# Mutations in a minibinder against a DUF2288 domain-containing protein

The binder covers a mixed surface on its target, a DUF2288 domain-containing protein from Hahellaceae. The site spans one face of the target's N-terminal helix, an acidic loop leading into a second helix, and a patch formed by a strand tryptophan and a proline-rich tail. The 73-residue minibinder meets it mainly with helices 1 and 3.

Target sequence: MTSDTQAHLAKLLEQTALIHWDELQVHFARGALIRVADNVDLVETALSIVKNDTAAVKGLQALKQLDAPNDDDARAWADQNPEFWALVIAPWVLIQGPIPPKE

Starting binder sequence: SPDEVTEDEFLEMAYETMEIVAEEFGEDPDEVIEEYGDLVEEMIENIDYSSAPNYEKLQFRRELYLKIKRARQ

Co-folded model of the target and the binder:
């Protein structure tokens, strides 16, 4: 693993947090949310984006592994206020979830 | 067994994470690995294998990274 890659990963791990929908809703409204499929590694996806690995990002898009929440999603999540793993890559906010409640 | 393979994945992530933090602080990764080996073993023992694997991996990587980083600040 290269020094440059390691520096990016360190920042991404530090910036990853659990965030409730009510704090993400503003980013939905401005069209900044990217939803990462649950079977895809969130941090590795973010790494591909920050390193401008266009082949990797296009591959994920083609497989529908990167998408935007739609209005039906936002309505359901407004009611339930679930948690997501969230990671900021300005101007984007990557999210993964909603995380199932423990009960 | 699936649990045995999953444990190997967490161990691999732990080594990768320790290498990341070693690079960040200009340290020898072997020294970081030696220093935190017992913590890593303890963390792996506490993994909830009934949870979604991807979320457990993310939580593990992040928690290990932050623990080591905080010790150096």

All structures and binding effects described here are computed, and none has been measured. Each design places mutations in the incumbent, the best binder so far, and is compared with it.

## Design 1: Gln59Ser

Gln59Ser leaves the prediction essentially unchanged, so the starting binder remains the incumbent. Position 59, in helix 3, lies against target Trp85 as either glutamine or serine. The longer amide side chain apparently adds little to this contact.

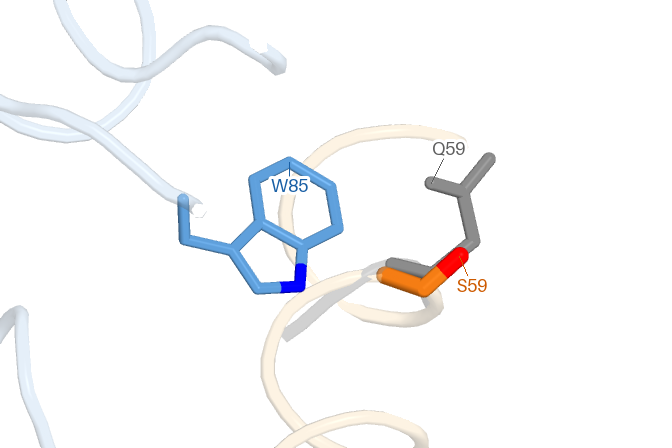
Gln59Ser beside target Trp85, with the old side chain in gray, the new one in orange and target residues in blue. Throughout, dashed lines are the polar contacts of just the one model drawn; a bond that most other predictions lack is treated as absent in the text.

## Design 2: Glu16Tyr, Ile20Ser and Lys69Met

Together, Glu16Tyr, Ile20Ser and Lys69Met underperform badly in silico and are discarded. In the incumbent, Glu16 touches target Met1, Ile20 rests on target Gln6, Leu9 and Ala10, and Lys69 forms a salt bridge with target Glu14. The variant cannot be placed reliably on the target. Losing nonpolar surface at 20 or the charge at 69 could contribute, but the three effects cannot be separated.

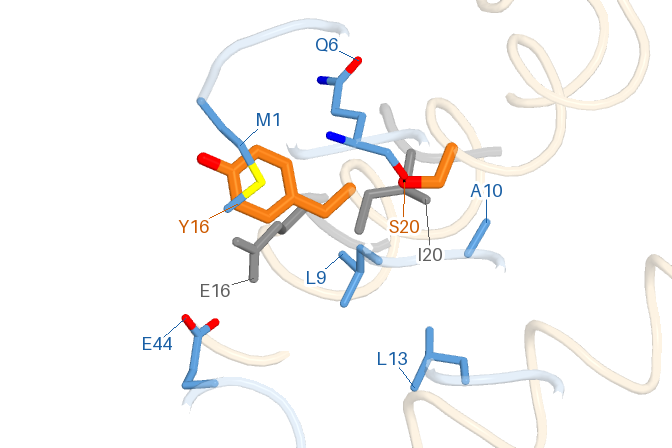
Ile20Ser and Glu16Tyr, with target Met1, Gln6, Leu9, Ala10, Leu13 and Glu44.

## Design 3: Thr17Val

Thr17Val is predicted to stabilize the complex and becomes the incumbent. Thr17, in helix 1, has no persistent target contact, whereas valine grazes target Leu13. Exchanging a hydroxyl for a methyl group plausibly suits that nonpolar neighbor.

Hydrogen bonds to the target backbone also shift. Binder Asn54 trades Val40 for Asn39 as a partner, and binder Tyr55 gains a bond to Gly97, so the benefit may be partly indirect.

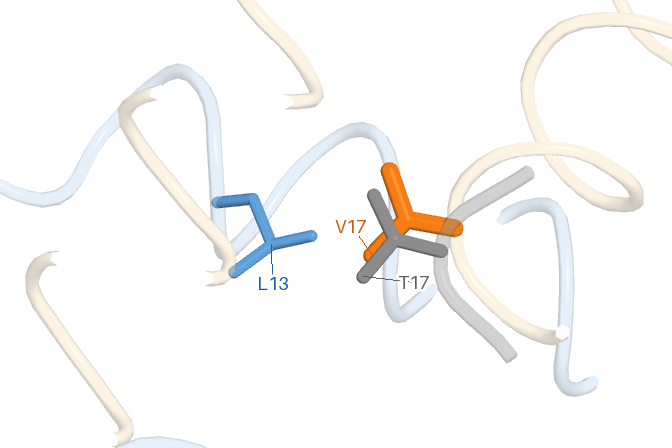
Thr17Val beside target Leu13.

## Design 4: Ile20Ala

Ile20Ala comes out ahead in the prediction and is carried forward with Val17. Isoleucine at this helix 1 position contacts target Met1, Gln6, Leu9 and Ala10, while alanine keeps only Gln6 and Leu9. Elsewhere, binder Val17 now rests fully against target Leu13, and binder Arg61 reaches target Val43. A smaller side chain may let the helices settle together more closely.

The gain comes despite some apparent costs. Binder Tyr55 loses its bond to target Gly97, binder Arg61 loses its salt bridge with target Glu44, and binder Glu24 approaches the like-charged target Glu14.

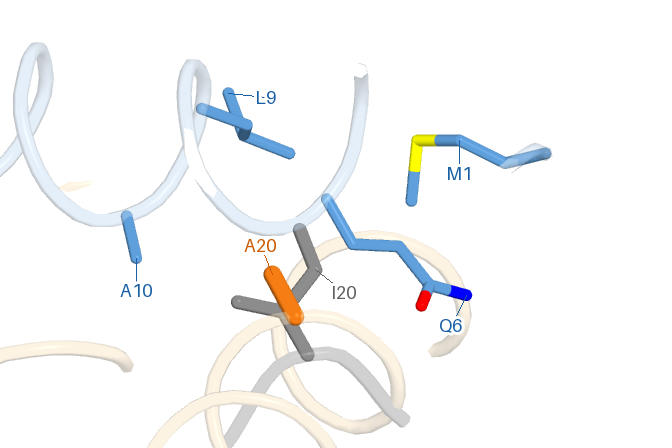
Ile20Ala, with target Met1, Gln6, Leu9 and Ala10.

## Design 5: Glu19Asn, Arg61Lys and Arg62Met

The combination of Glu19Asn, Arg61Lys and Arg62Met is markedly inferior by the score and is dropped. Glu19 only brushes the target, but both helix 3 arginines are well engaged. Arg61 lies on target Leu13 and Val43 and pairs with Asp41, while Arg62 contacts target Thr16 and Trp85 and hydrogen-bonds to the Thr16 backbone, a bond that a methionine side chain cannot donate. The arginine changes are the likelier causes, although no dependable binding mode emerges to confirm this.

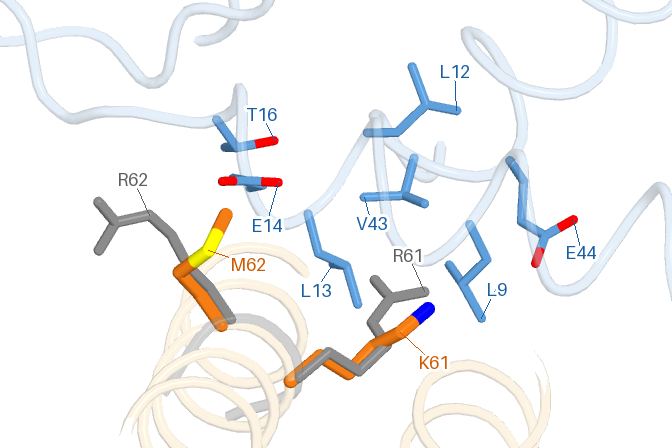
Arg62Met and Arg61Lys laid onto the earlier design's pose, with target Leu9, Leu12, Leu13, Glu14, Thr16, Val43 and Glu44.

## Design 6: Arg61Phe

Arg61Phe alone is predicted to destabilize the complex severely, and the incumbent stands. Arginine offers a flexible aliphatic stem to target Leu13 and Val43 and a positive tip to target Asp41. Phenylalanine is nonpolar but rigid and uncharged, and with it the binder's placement becomes uncertain. Hydrophobic bulk appears insufficient beside this acidic part of the target.

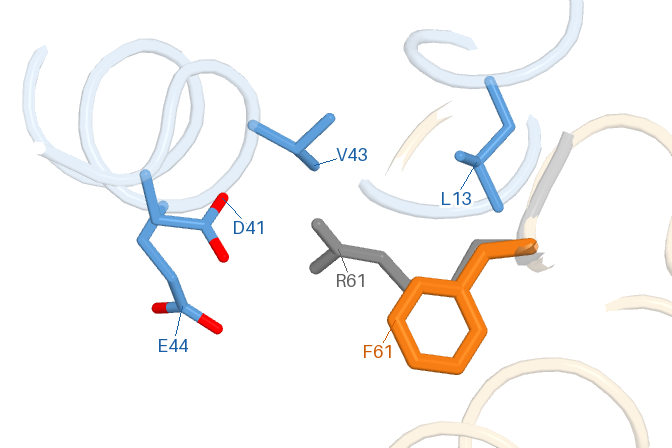
Arg61Phe, with target Leu13, Asp41, Val43 and Glu44.

## Design 7: Glu16Asp

Glu16Asp performs on a par with the incumbent in silico and is not adopted. Both acids touch target Met1 from helix 1, but the shorter aspartate no longer sits close to target Glu44. Relieving that like-charge approach brings no evident benefit, which suggests that the repulsion is weak.

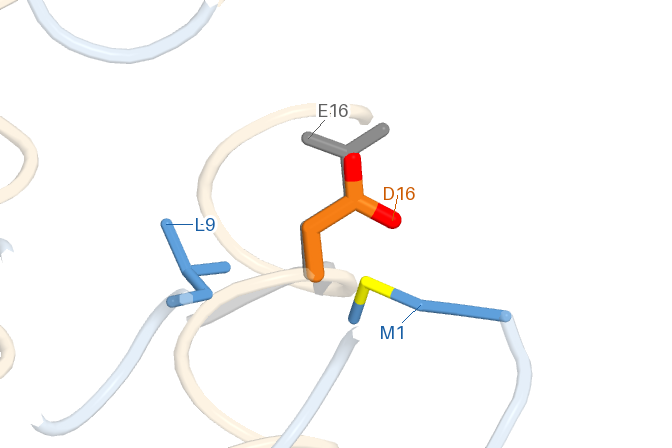
Glu16Asp, with target Met1 and Leu9.

## Design 8: Asn54Asp, Leu58Met and Arg62Met

With Asn54Asp, Leu58Met and Arg62Met, the design falls far behind in the prediction and is set aside. All three alter helix 3 contacts, and the resulting complex has no well-defined arrangement. Asn54 hydrogen-bonds to the backbone of target Asp38 and Asn39, where aspartate would bring negative charge to an acidic loop. Leu58 fits against target Thr16, Leu42 and Trp85, and methionine changes that shape. Met62 again removes the side-chain donor to the target Thr16 backbone. Any of these could be responsible.

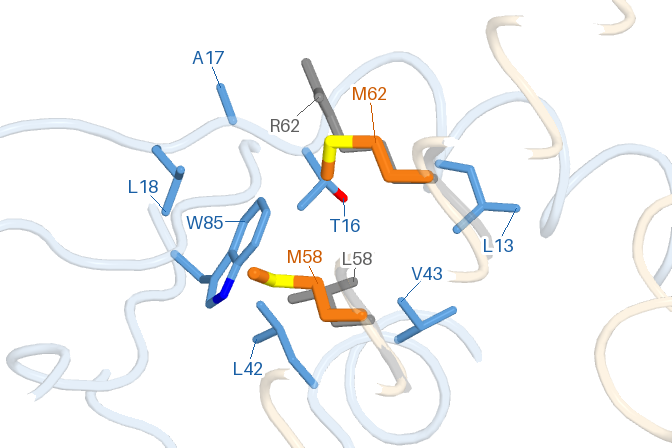
Leu58Met and Arg62Met laid onto the earlier design's pose, with target Leu13, Thr16, Ala17, Leu18, Leu42, Val43 and Trp85.

## Design 9: Glu19Thr, Tyr55Val and Tyr65Lys

Glu19Thr, Tyr55Val and Tyr65Lys jointly underperform by a wide margin in silico, and none is kept. Glu19 is peripheral, but the tyrosines cover separate patches from helix 3. Tyr55 lies against target Trp85, Gln96 and Ile99 and hydrogen-bonds to Asp38, while Tyr65 covers target Ala10, Leu13 and Glu14. Removing two broad rings may explain why the variant finds no convincing position, though neither is tested alone.

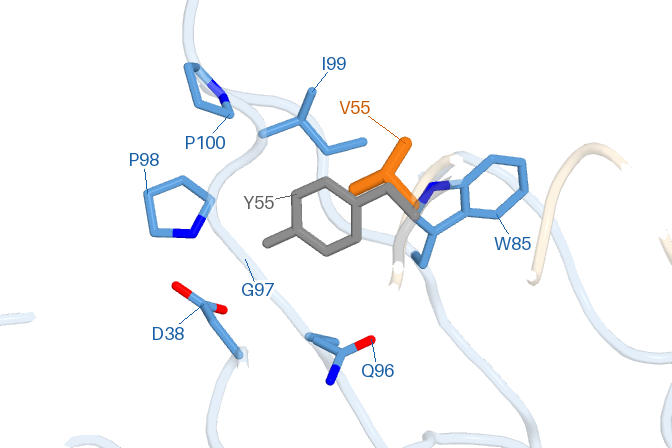
Tyr55Val, with target Asp38, Trp85, Gln96, Gly97, Pro98, Ile99 and Pro100.

## Design 10: Arg61Lys

Arg61Lys, now by itself, is inferior by the score, so arginine stays. Lysine preserves the salt bridge with target Asp41 and the contact with target Leu13 but loses target Val43. Binder Asn54 gains packing against target Asn39, without making up the deficit. Lysine costs less than phenylalanine, which suggests that positive charge matters here and that arginine's reach and flat guanidinium group add something further.

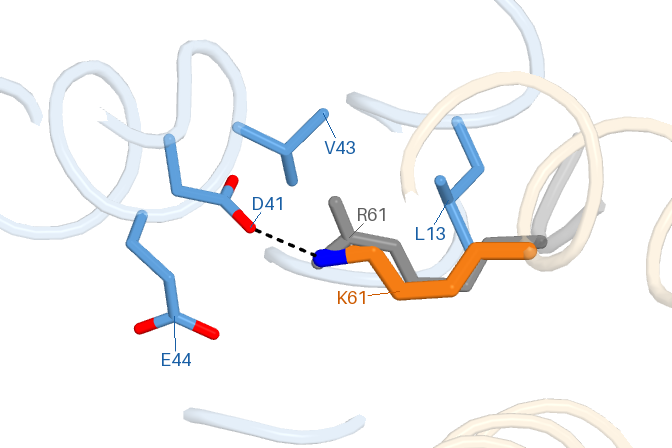
Arg61Lys, with target Leu13, Asp41, Val43 and Glu44.

## Design 11: Glu16Tyr, Glu24Ala and Arg61Ala

The set of Glu16Tyr, Glu24Ala and Arg61Ala is predicted to destabilize the complex greatly and is rejected. Tyr16 still touches target Met1, and the two helix 1 mutations remove like-charge approaches to target Glu44 and Glu14. Ala61, however, only skims target Leu13, giving up Val43 and the Asp41 salt bridge.

Binder Lys57 takes over the pairing with target Asp41, binder Glu19 settles on target Gln6, and binder Tyr65 hydrogen-bonds to target Glu14. These contacts do not rescue the design. Given the single mutations at 61, losing arginine is a probable contributor.

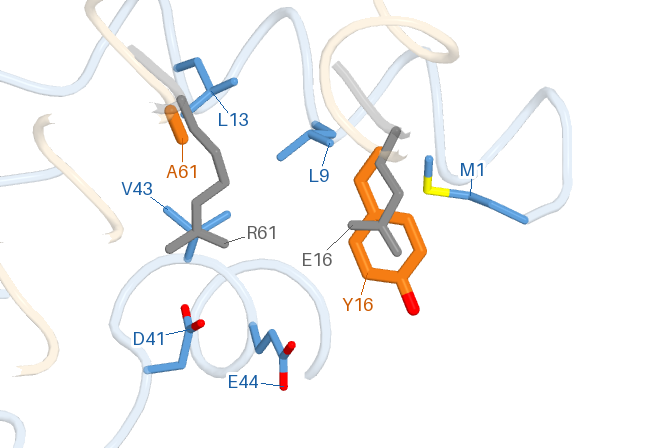
Arg61Ala and Glu16Tyr, with target Met1, Leu9, Leu13, Asp41, Val43 and Glu44.

## Design 12: Glu19His

Glu19His comes out level in the prediction, leaving the incumbent in place. Glutamate makes glancing contact with target Met1 and Gln6, whereas histidine lies more firmly on Gln6 alone. This helix 1 position seems to be on the rim of the interface, where extra contact with a polar side chain is worth little.

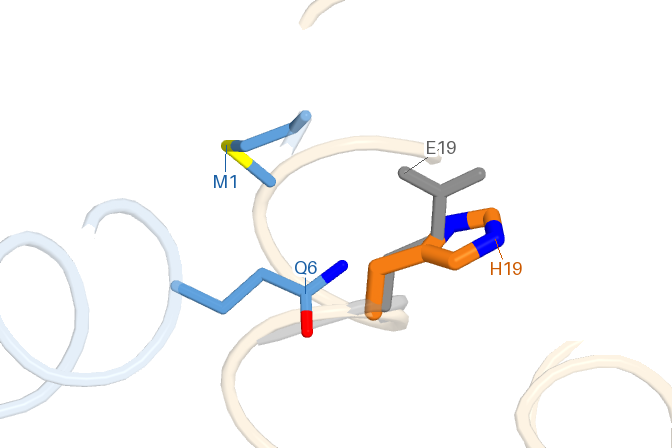
Glu19His, with target Met1 and Gln6.

## Design 13: Asp48Glu, Arg61Asn and Arg62Lys

Combining Asp48Glu, Arg61Asn and Arg62Lys gives a design that is far inferior by the score and is not retained. Loop position 48 loses only a faint contact with target Lys102. Asn61 keeps target Leu13 but loses Val43 and Asp41, and binder Lys57 again picks up the salt bridge. Lys62 hydrogen-bonds to the backbone of target Leu13, Glu14 and Thr16 but leaves Trp85. The added bonds evidently do not compensate, and the result is consistent with a need for arginine at 61 without isolating it.

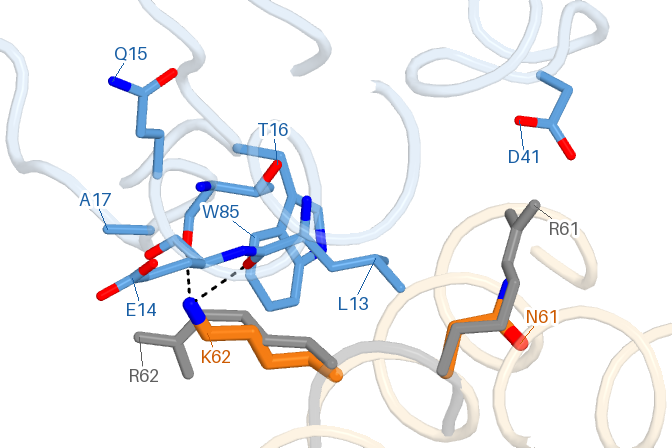
Arg62Lys and Arg61Asn, with target Leu13, Glu14, Gln15, Thr16, Ala17, Asp41 and Trp85.

## Design 14: Glu23Asp

Glu23Asp has no appreciable predicted effect on stability, and glutamate is retained. Both residues contact target Gln6 from helix 1, and aspartate adds a hydrogen bond to target Ser3. Glutamate makes the same bond in the starting complex, so either acid seems able to serve this polar edge.

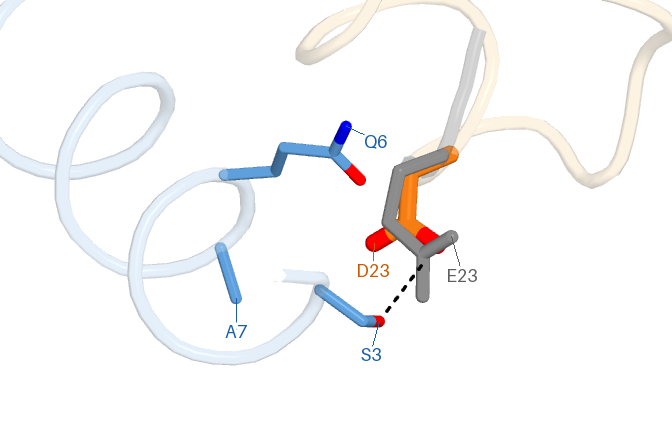
Glu23Asp, with target Ser3, Gln6 and Ala7.

## Design 15: Ala20Leu, Gln59Tyr and Tyr65Thr

Ala20Leu, Gln59Tyr and Tyr65Thr together come out far behind in the prediction and are abandoned. Leucine restores bulk facing target Gln6 and Leu9, tyrosine puts a large ring beside target Trp85, and threonine removes the ring covering target Ala10, Leu13 and Glu14. Crowding and lost packing are both plausible, but the modelled complex is too uncertain to distinguish them.

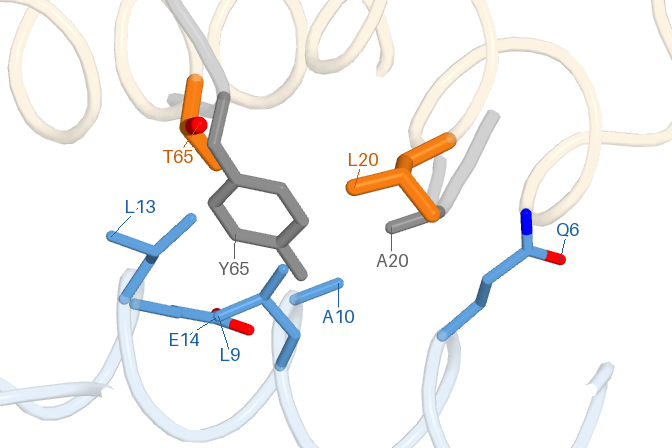
Ala20Leu and Tyr65Thr, with target Gln6, Leu9, Ala10, Leu13 and Glu14.

## Design 16: Ala20Glu

In silico, Ala20Glu strongly underperforms the incumbent, which keeps its alanine. The methyl group fits against target Gln6 and Leu9, whereas the glutamate variant yields no trustworthy binding geometry. Isoleucine supports a complex here, so size alone is an unlikely explanation for so large a loss. Pressing a carboxylate against a largely nonpolar helix face probably adds a desolvation cost.

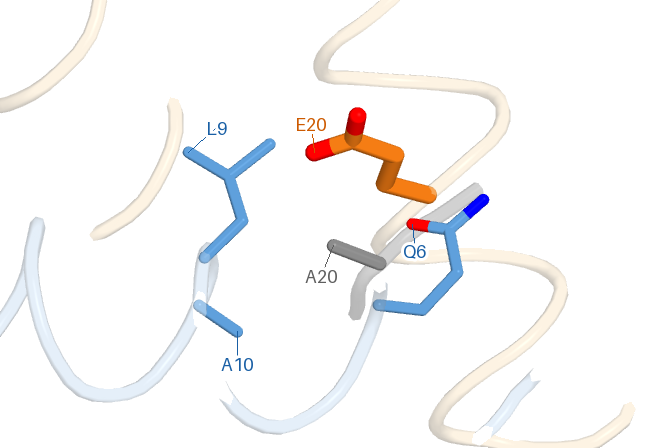
Ala20Glu, with target Gln6, Leu9 and Ala10.

## Design 17: Met13Leu, Gln59Ser and Arg72Leu

The design with Met13Leu, Gln59Ser and Arg72Leu is superior by the score and becomes the incumbent. Binder positions 13, in helix 1, and 72, in helix 3, make no lasting target contact before or after mutation. Ser59 keeps the contact with target Trp85, while binder Val17 loses its packing against target Leu13.

These contacts do not explain the gain. Gln59Ser alone is neutral in the starting background, so an effect of the leucines on the binder's own fold is possible, but no single mutation can be credited.

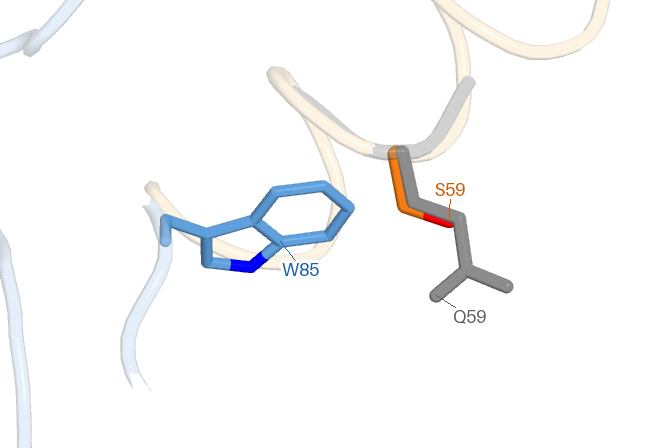
Gln59Ser beside target Trp85.

## Design 18: Ala52Leu

Ala52Leu ties with the incumbent in the prediction and is not carried forward. Alanine, in the loop before helix 3, has no stable target contact, while leucine reaches target Pro100. The pairing is chemically reasonable, but a contact between a loop and the target's tail may be too exposed or mobile to help.

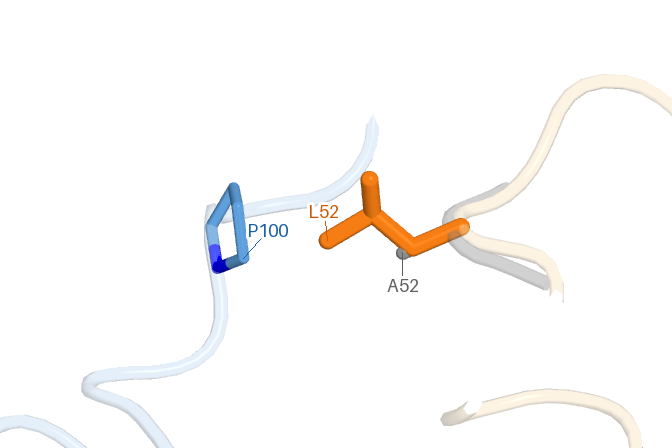
Ala52Leu beside target Pro100.

## The final design

Design 17 is the best overall, carrying Met13Leu, Thr17Val, Ile20Ala, Gln59Ser and Arg72Leu. It is far superior to the starting binder by the score, and its interface is predicted with confidence.

Final binder sequence: SPDEVTEDEFLELAYEVMEAVAEEFGEDPDEVIEEYGDLVEEMIENIDYSSAPNYEKLSFRRELYLKIKRALQ

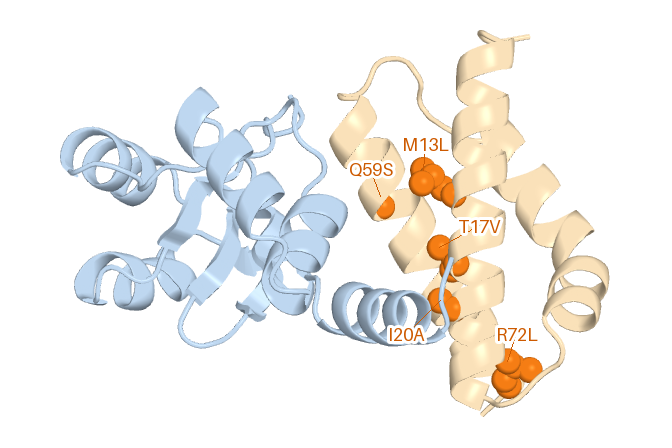
The whole final complex, with the target in pale blue, the binder in pale orange and side chains that differ from the start as orange spheres.

## What this target wants from a binder

The predictions favor an interface carried by helix 3. The clearest preference is for arginine at binder position 61, lying across target Leu13 and Val43 and pairing with Asp41. Lysine is a poorer substitute, and every design with an uncharged residue there falls far behind.

The other main helix 3 contacts are mutated only in combination, so their individual importance is less certain. The models support keeping aromatic rings at 55 and 65, for the target's Trp85 patch and first helix respectively, and leucine at 58 against target Thr16, Leu42 and Trp85. They also support hydrogen-bond donors for the target backbone at Asn54 and Arg62, and Lys69 opposite target Glu14.

On helix 1, the predictions favor small nonpolar side chains: alanine at 20, facing target Gln6 and Leu9, and valine at 17. The substitutions tested singly at 16, 19, 23, 52 and 59 make little difference, even when they add a contact. The changes to avoid are an acid at 20, replacement of Arg61, and combinations that strip helix 3 of its rings or backbone hydrogen bonds.